Antibody substitutions against the pilus assembly protein PilZ

The binder, an antibody Fv, covers a patch of strands and neighbouring loops on the pilus assembly protein PilZ from Nitrobacteraceae. On this surface a tryptophan and several small glycines and alanines lie among polar and charged side chains. All structures and changes in binding described here come from computation, and no measurement has confirmed them.

Target sequence: MEDKREHERRRVLKGGKIVFNGGRSAIDCTIRNLSAGGATLQVESPLGIPDTFELVVHPDNIIKSCRMAWKKENLIGVAFQKTS

Starting antibody: VH: DVQLQESGPSLVKPSQTLSLTCSVTGDSVTDDFWSWIRKFPGNRLEYMGFVELDGEAYYNPSLKSRISITRDTSKNQYYLDLNSVTTEDTATYYCANAAGDYWGQGTLVTVSA VL: DIVLTQSPATLSVTPGNSVSLSCRASQSVNSLLHWYQQKSHESPRLLIKYATTLESGIPSRFSGSGSGTDFTLSINSVETEDFGMYFCQQRSDAHATFGGGTKLEIK

Structure prediction before any mutation:
Amino acid sequence: MEDKREHERRRVLKGGKIVFNGGRSAIDCTIRNLSAGGATLQVESPLGIPDTFELVVHPDNIIKSCRMAWKKENLIGVAFQKTS
Amino acid sequence: DVQLQESGPSLVKPSQTLSLTCSVTGDSVTDDFWSWIRKFPGNRLEYMGFVELDGEAYYNPSLKSRISITRDTSKNQYYLDLNSVTTEDTATYYCANAAGDYWGQGTLVTVSA
Amino acid sequence: DIVLTQSPATLSVTPGNSVSLSCRASQSVNSLLHWYQQKSHESPRLLIKYATTLESGIPSRFSGSGSGTDFTLSINSVETEDFGMYFCQQRSDAHATFGGGTKLEIK
Repeated sequence: MEDKREHERRRVLKGGKIVFNGGRSAIDCTIRNLSAGGATLQVESPLGIPDTFELVVHPDNIIKSCRMAWKKENLIGVAFQKTS
Repeated sequence: DVQLQESGPSLVKPSQTLSLTCSVTGDSVTDDFWSWIRKFPGNRLEYMGFVELDGEAYYNPSLKSRISITRDTSKNQYYLDLNSVTTEDTATYYCANAAGDYWGQGTLVTVSA
Repeated sequence: DIVLTQSPATLSVTPGNSVSLSCRASQSVNSLLHWYQQKSHESPRLLIKYATTLESGIPSRFSGSGSGTDFTLSINSVETEDFGMYFCQQRSDAHATFGGGTKLEIK
């Protein structure tokens, strides 16, 4: 029998794109956690990803303005900028 | 506006567990990464760890065996538990978001027999 | 741990003069380096994020520069309200670390 915590933590993983450089650069990511105020993103490599960027959340293509809050290996934690 | 407020005992005996609460208002505790930082006598700052969006915590390796950072989403609070304290754990303890733009006022905790 | 070395430990300045504070990292932190001010009996206050970006509400006399391992906080025309402690922090890793601080005091 699988751990109940593992099943509860297997929420729907969303795809996304990290978009920067005025829209000229995009990197695919997996959105591991998503809330109203932030997200945890998994990337193949964090190299070259700037401290601010746009996140496109699939499949609805919702756009979030992000600032990087922390990094660990292939994970990056971002906070969403609030619109005034 | 987002506001953070530390609460808990100001005096803890050696070998006991130091337990602090951070109350968050103006934001949900599930909507940011929330950390604990302490300032020792002599103005040295030490990052203790933070809690992830799903409640999982990341800890300073030097504290990993004795630290726990947890949260209660219904109360909009997060917590520090530091086990087996010694006088070297005397410090001012701060709660803050991981990005560092919101800080509590800090609470001095003295560990003394 | 990523060690941040701040220099000088104490910097005495006459108000109106300009100063630069140094923070050197033991390994590259790219641009993920932040600066805080802490006055007596206050909590730390974020001044500069991501090495060069001025935090909202911070006076323009503060500026940051550098990348990789060598970073500078500059204060142009120091005011009496600027005296206190200054700390750098890296967040290039989940275990963030702080420098030892520079005390800015009146000459």

Numbering is sequential along each chain, rather than following an antibody scheme. Antibody residues are marked VH or VL, and unmarked residues belong to the target. Each step is compared with the parent sequence, meaning the best design up to that point.

Step 1. Problem: What happens when VH L53V and VH D54V in CDR-H2 are combined with VH D101Y in CDR-H3 and VL L32K in CDR-L1? Solution: The result is a large predicted loss, and the parent sequence stays. In the parent, VH L53 rests on N33, G38 and A39, VH D54 forms a salt bridge with R11, VH D101 forms one with R67, and VL L32 lies against D51 and M68. The variant cannot be placed reliably on the target. Removing acidic partners of the arginines is a plausible cause, but the substitutions cannot be judged separately.

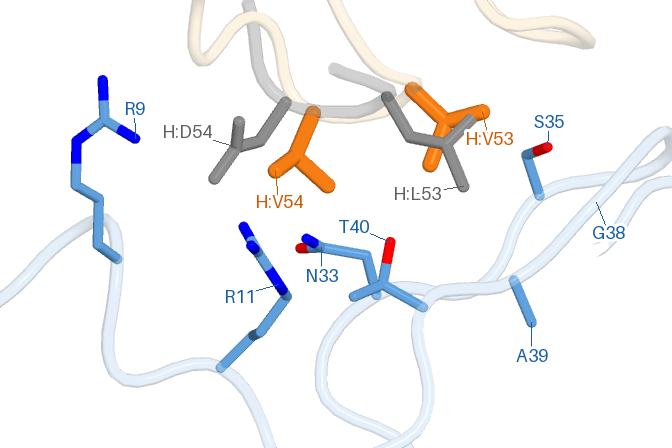
VH L53V and VH D54V near R11, N33, G38 and A39, with the variant overlaid on the parent's pose, old side chains gray, new ones orange and target residues blue. These views use one predicted model apiece and draw its polar contacts as dashes; the text goes by what most predictions agree on, which may be fewer bonds.

Step 2. Problem: How does the design respond to VH D101E alone, in CDR-H3? Solution: It ranks worse and is not kept. The aspartate pairs with R67, whereas the glutamate variant has no dependable binding geometry. The charge is unchanged, so the extra methylene may put the carboxylate in a less useful place.

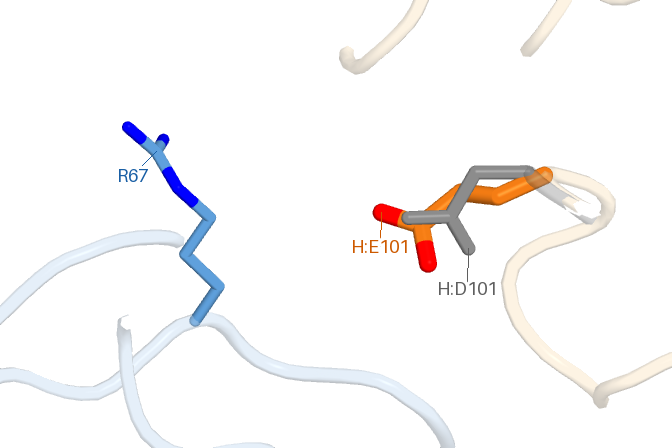
VH D101E beside R67.

Step 3. Problem: What is the effect of VH D31N in CDR-H1 together with VL S92N in CDR-L3? Solution: The pair is predicted to improve binding and enters the parent sequence. VH D31 hydrogen-bonds to S35 and touches A36 and G37, while VH N31 bonds to the backbone of A36 and stays against G37. VL S92 only grazes K71, but VL N92 hydrogen-bonds to it. An amide can both donate and accept hydrogen bonds, which may suit these polar partners, although either substitution could account for the gain.

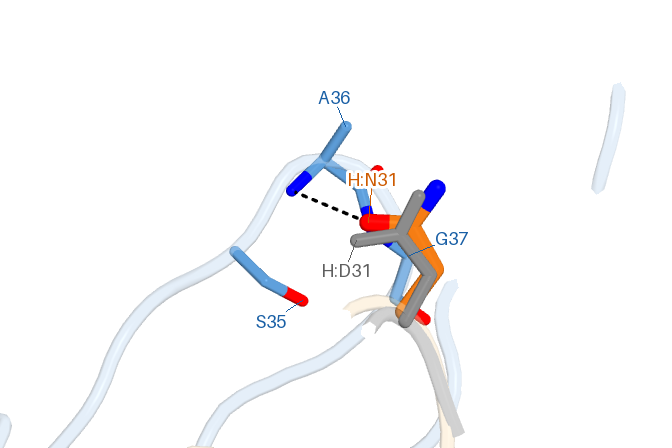
VH D31N with S35, A36 and G37.

Step 4. Problem: What does VH A99E do in CDR-H3? Solution: The modelled interaction gets stronger, and the substitution is carried forward. The alanine hardly reaches R67, whereas the glutamate forms a salt bridge with it and also leans on A69. VH D101 gives up its own bridge to R67, so the arginine changes partners. The benefit probably comes from a better placed charge, the added packing, or both.

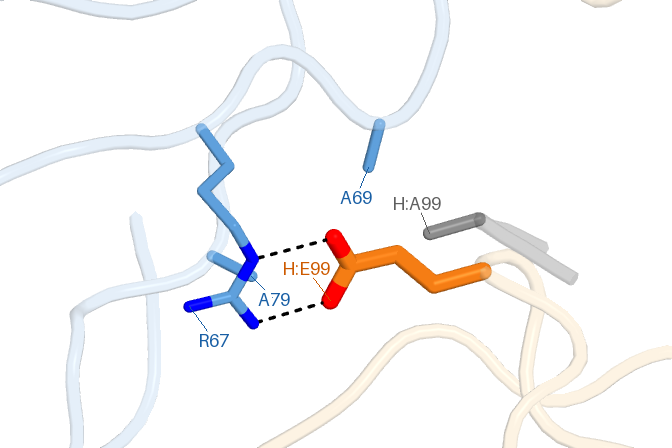
VH A99E with R67, A69 and A79.

Step 5. Problem: How does the antibody fare with VH L53P in CDR-H2 and VL A94L in CDR-L3? Solution: It ranks far worse, so neither is retained. In the parent, VH L53 covers N33, G38 and A39, while VL A94 lies against K72 and makes a backbone-to-backbone hydrogen bond with K71. No trustworthy pose emerges for the variant. Proline could distort one loop and leucine could crowd the other, and this step does not distinguish the two.

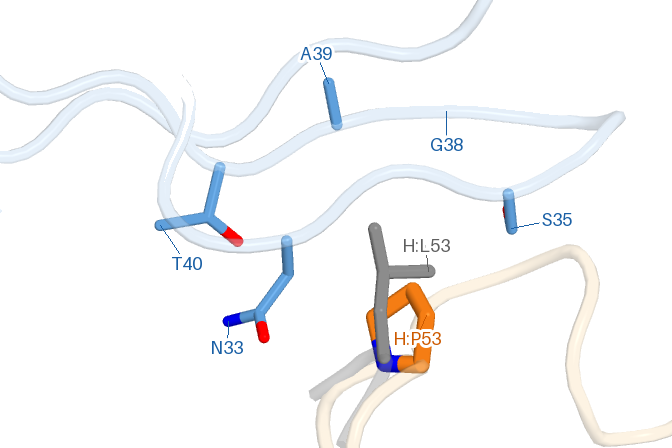
VH L53P near N33, G38 and A39, with the variant overlaid on the parent's pose.

Step 6. Problem: What follows from VH L53P on its own? Solution: It brings a large predicted loss and is dropped. The placement is again uncertain, so proline is sufficient for such a loss, and the effect of VL A94L remains unknown. Glycine and alanine leave the target backbone exposed at G38 and A39, where leucine can lie close. Proline has less reach and constrains the loop, which probably spoils that fit.

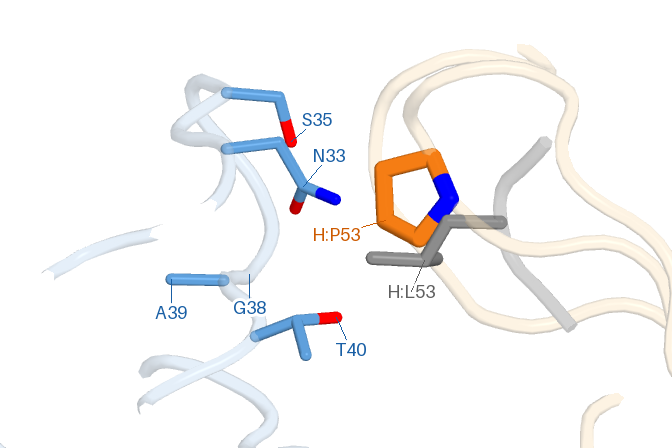
VH L53P facing N33, G38 and A39.

Step 7. Problem: What is the outcome of VH F33M in CDR-H1? Solution: This substitution is predicted to impair binding severely, leaving the parent sequence unchanged. VH F33 nestles against A69, W70, G77 and V78, and with methionine the complex is no longer modelled with confidence. Both side chains are hydrophobic, which suggests that this patch needs the flat, rigid shape of the ring as well.

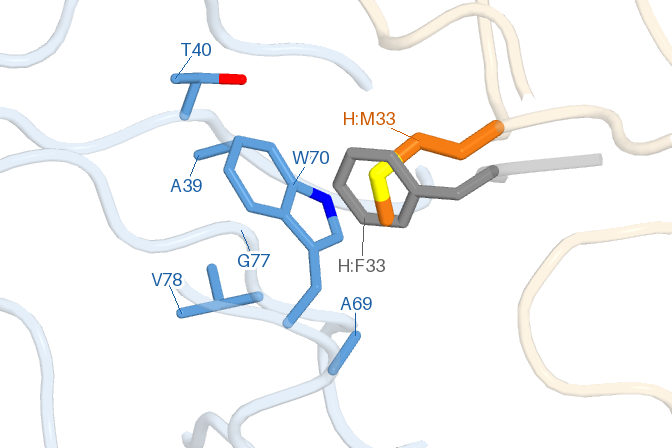
VH F33M with A69, W70, G77 and V78.

Step 8. Problem: What comes of combining VH F33Q, VH E52W, VH Y58D and VH Y102W across the heavy-chain loops? Solution: The modelled interaction gets much weaker, and the set is discarded. In the parent, VH F33 and VH Y58 both contact W70, VH Y58 also meets K72, VH E52 hydrogen-bonds to N33 and T40, and VH Y102 bonds to K82. The variant's position is unresolved. Putting polar groups in place of the rings around W70 is a likely burden, though no substitution is isolated.

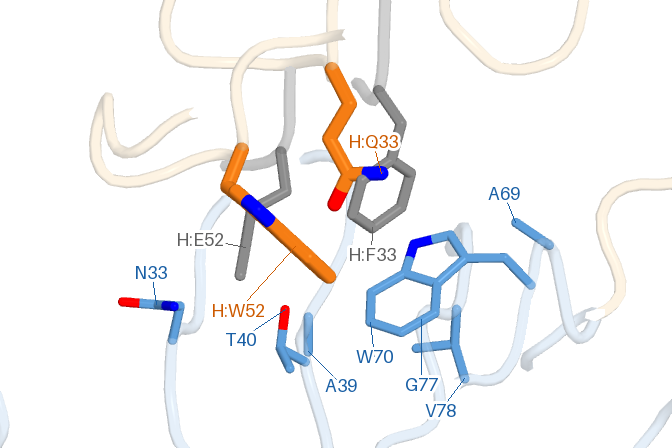
VH F33Q and VH E52W near N33, T40, A69 and W70.

Step 9. Problem: How do VH D54E and VH Y102I perform alongside VL L32K and VL Y50L? Solution: Together they rank far worse and go no further. In the parent, VH D54 touches N33, VH Y102 bonds to K82, and VL L32 sits against M68 and K71. VL Y50, in CDR-L2, contacts D51 and R67 and hydrogen-bonds to the M68 backbone. The variant has no reliable pose. Leucine and isoleucine lack tyrosine's hydroxyl, and a lysine near K71 could be repelled, but these are only possible explanations.

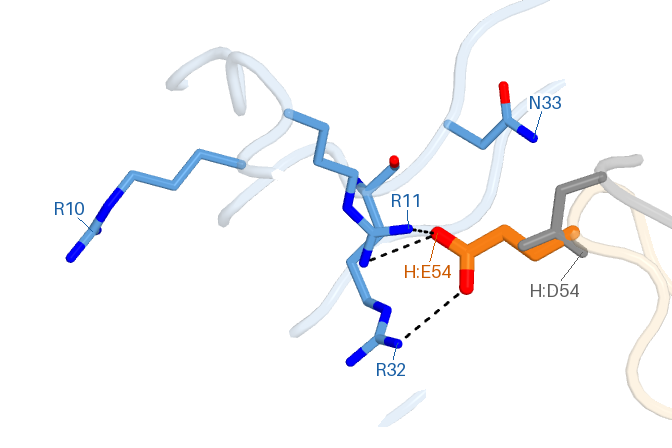
VH D54E near R11, R32 and N33.

Step 10. Problem: What results from VH F33L, VH F50V, VH Y58F and VL Y50H? Solution: The predicted loss is large, and the parent sequence stands. The original rings at these VH positions all contact W70, while VL Y50 bonds to the M68 backbone. The altered antibody cannot be positioned with confidence. Smaller aliphatic side chains may leave gaps around the tryptophan, although the tyrosine replacements could also contribute.

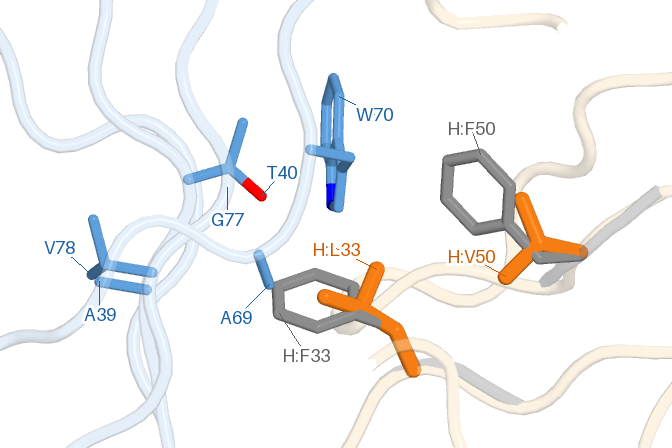
VH F33L and VH F50V near A69, W70 and V78, with the variant overlaid on the parent's pose.

Step 11. Problem: What do VH F50T and VH Y58R do together in CDR-H2? Solution: They are predicted to impair binding greatly and are set aside. Both original rings lie against W70, and VH Y58 also meets K72. No convincing arrangement is found for the variant. Threonine offers less nonpolar surface and arginine brings positive charge toward a lysine, so either could be responsible.

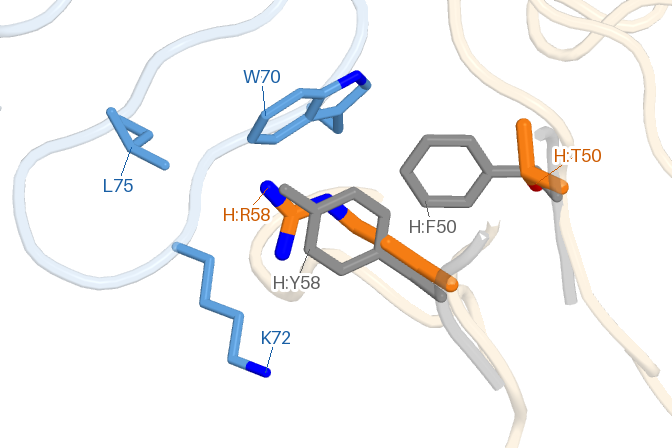
VH Y58R and VH F50T with W70, K72 and L75.

Step 12. Problem: How does the design rank with VH N31D, which restores the starting residue, and VH L53F? Solution: It ranks far worse, and both are left behind. The parent has VH N31 bonded to the A36 backbone and VH L53 over N33, G38 and A39, but the variant's contacts are uncertain. The starting design accommodates VH D31, so suspicion falls mainly on phenylalanine, which may be too bulky here.

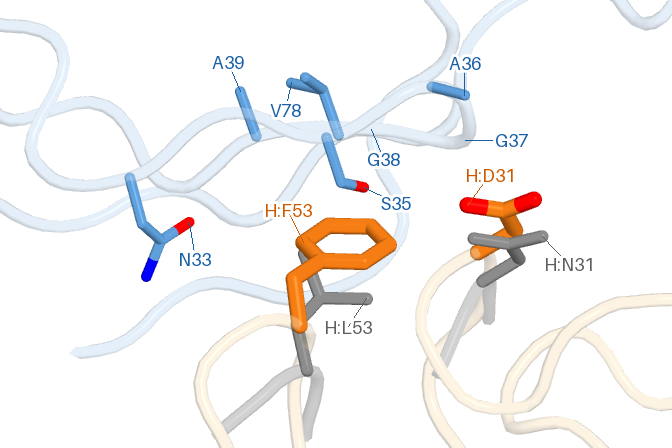
VH L53F and VH N31D near N33, A36, G37 and G38.

Step 13. Problem: What is the effect of VH T30V in CDR-H1 with VH L53I in CDR-H2? Solution: Predicted binding is essentially unchanged, so the parent sequence remains. VH V30 keeps the hydrogen bond to S35, which uses the antibody's backbone and needs no threonine hydroxyl. VH I53 covers N33, G38 and A39 as leucine does, consistent with a preference for an aliphatic side chain of this size. New hydrogen bonds from VH N31 to S35 and from VH D54 to N33 bring no net advantage.

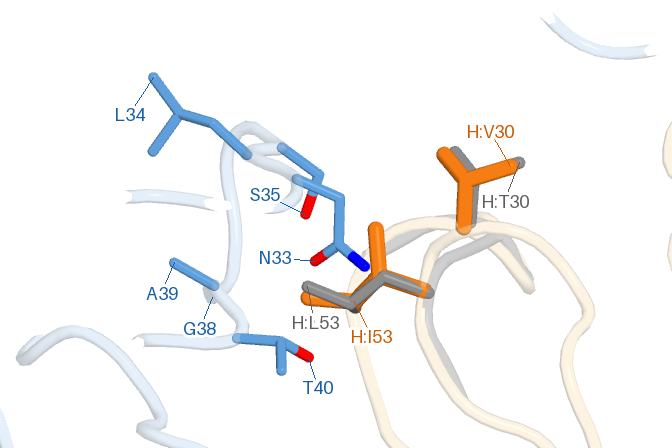
VH L53I and VH T30V with N33, S35, G38 and A39.

Step 14. Problem: What happens with VH T30Q, VH N31V, VH L53Q and VL D93Q? Solution: The modelled interaction weakens sharply, and none is adopted. In the parent, VH T30 and VH N31 bond to S35 and A36 respectively, VH L53 packs beside them, and VL D93 only brushes K71. The variant lacks a well-defined pose. Losing the amide at VH 31 or making VH 53 polar might explain this, but the causes are entangled.

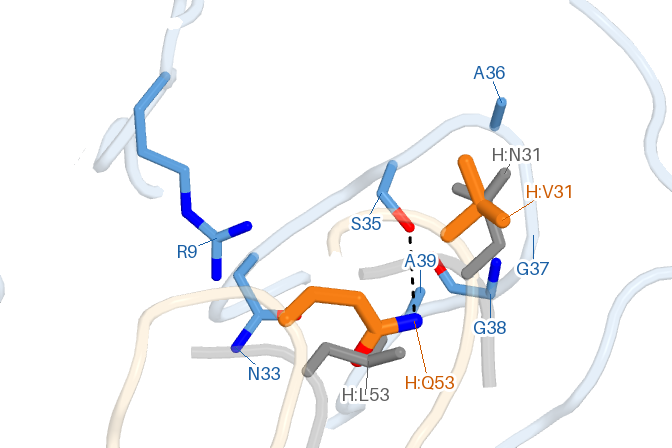
VH L53Q and VH N31V near N33, S35, A36 and G38.

Step 15. Problem: What do VH D32G, VH E52D, VH A98V and VL T53E, each in a different loop, do together? Solution: They give a large predicted gain and become part of the parent sequence. Neither VH A98 nor VL T53 has a lasting target contact, but VH V98 packs against A69 and W70, and VL E53 forms a salt bridge with R67. VH E99 loses its bridge to R67, and the like-charged VL K49 is no longer close to that arginine. The shorter VH D52 gives up the hydrogen bonds to N33 and T40, while VH D54 gains one to N33. VH 32 has no persistent contact before or after, so contacts cannot explain any role it has. Fuller nonpolar packing and better charge pairing are plausible reasons for the gain, though no single substitution can take the credit.

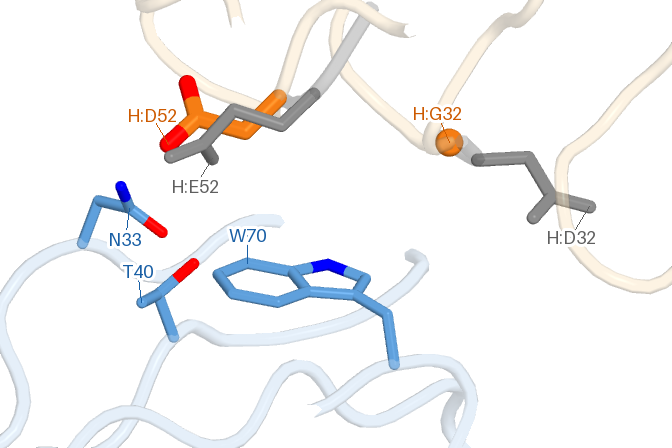
VH E52D and VH D32G, with N33, T40 and W70 drawn.

The best design overall comes from step 15. It ranks far better than the start, and its interface is predicted with confidence. It carries VH D31N, VH D32G, VH E52D, VH A98V, VH A99E, VL T53E and VL S92N.

Final antibody: VH: DVQLQESGPSLVKPSQTLSLTCSVTGDSVTNGFWSWIRKFPGNRLEYMGFVDLDGEAYYNPSLKSRISITRDTSKNQYYLDLNSVTTEDTATYYCANVEGDYWGQGTLVTVSA VL: DIVLTQSPATLSVTPGNSVSLSCRASQSVNSLLHWYQQKSHESPRLLIKYATELESGIPSRFSGSGSGTDFTLSINSVETEDFGMYFCQQRNDAHATFGGGTKLEIK

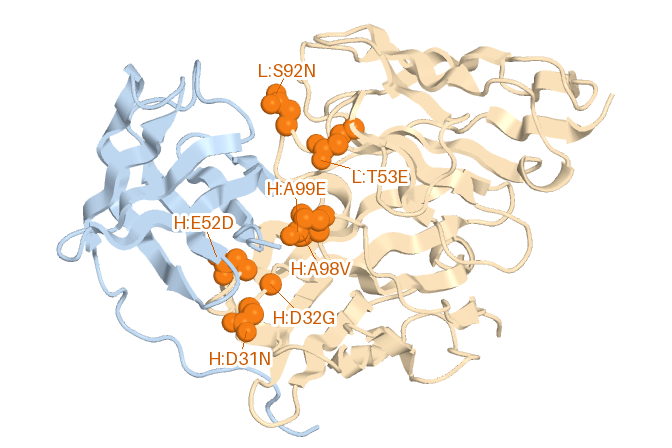
The whole final complex, with the target pale blue, the antibody pale orange and side chains that differ from the start as orange spheres.

The predictions favor a binder that surrounds W70 and A69 with close nonpolar packing: phenylalanine at VH 33, aromatic rings at VH 50 and VH 58, and valine at VH 98. Over G38 and A39, they favor leucine at VH 53, with isoleucine a tolerated alternative. The evidence is clearest for VH 33 and VH 53, since the other positions change only in groups.

Around this core, the favored design offers acids to the target's arginines, with VL E53 meeting R67 and VH D54 meeting R11, while framework VH R71 pairs with E6. The partner of R67 shifts as the design improves, so placement appears to matter as well as charge. Hydrogen bonds run from VH N31, VL Y50 and VL R91 to the target backbone, from VL N92 to K71, and from the backbones of VH T30 and VL A94 to S35 and K71 respectively. The predictions argue against proline at VH 53, methionine at VH 33 and, in the starting context, glutamate at VH 101. More tentatively, they discourage bulky or polar residues at VH 53 and any thinning of the aromatic cover on W70.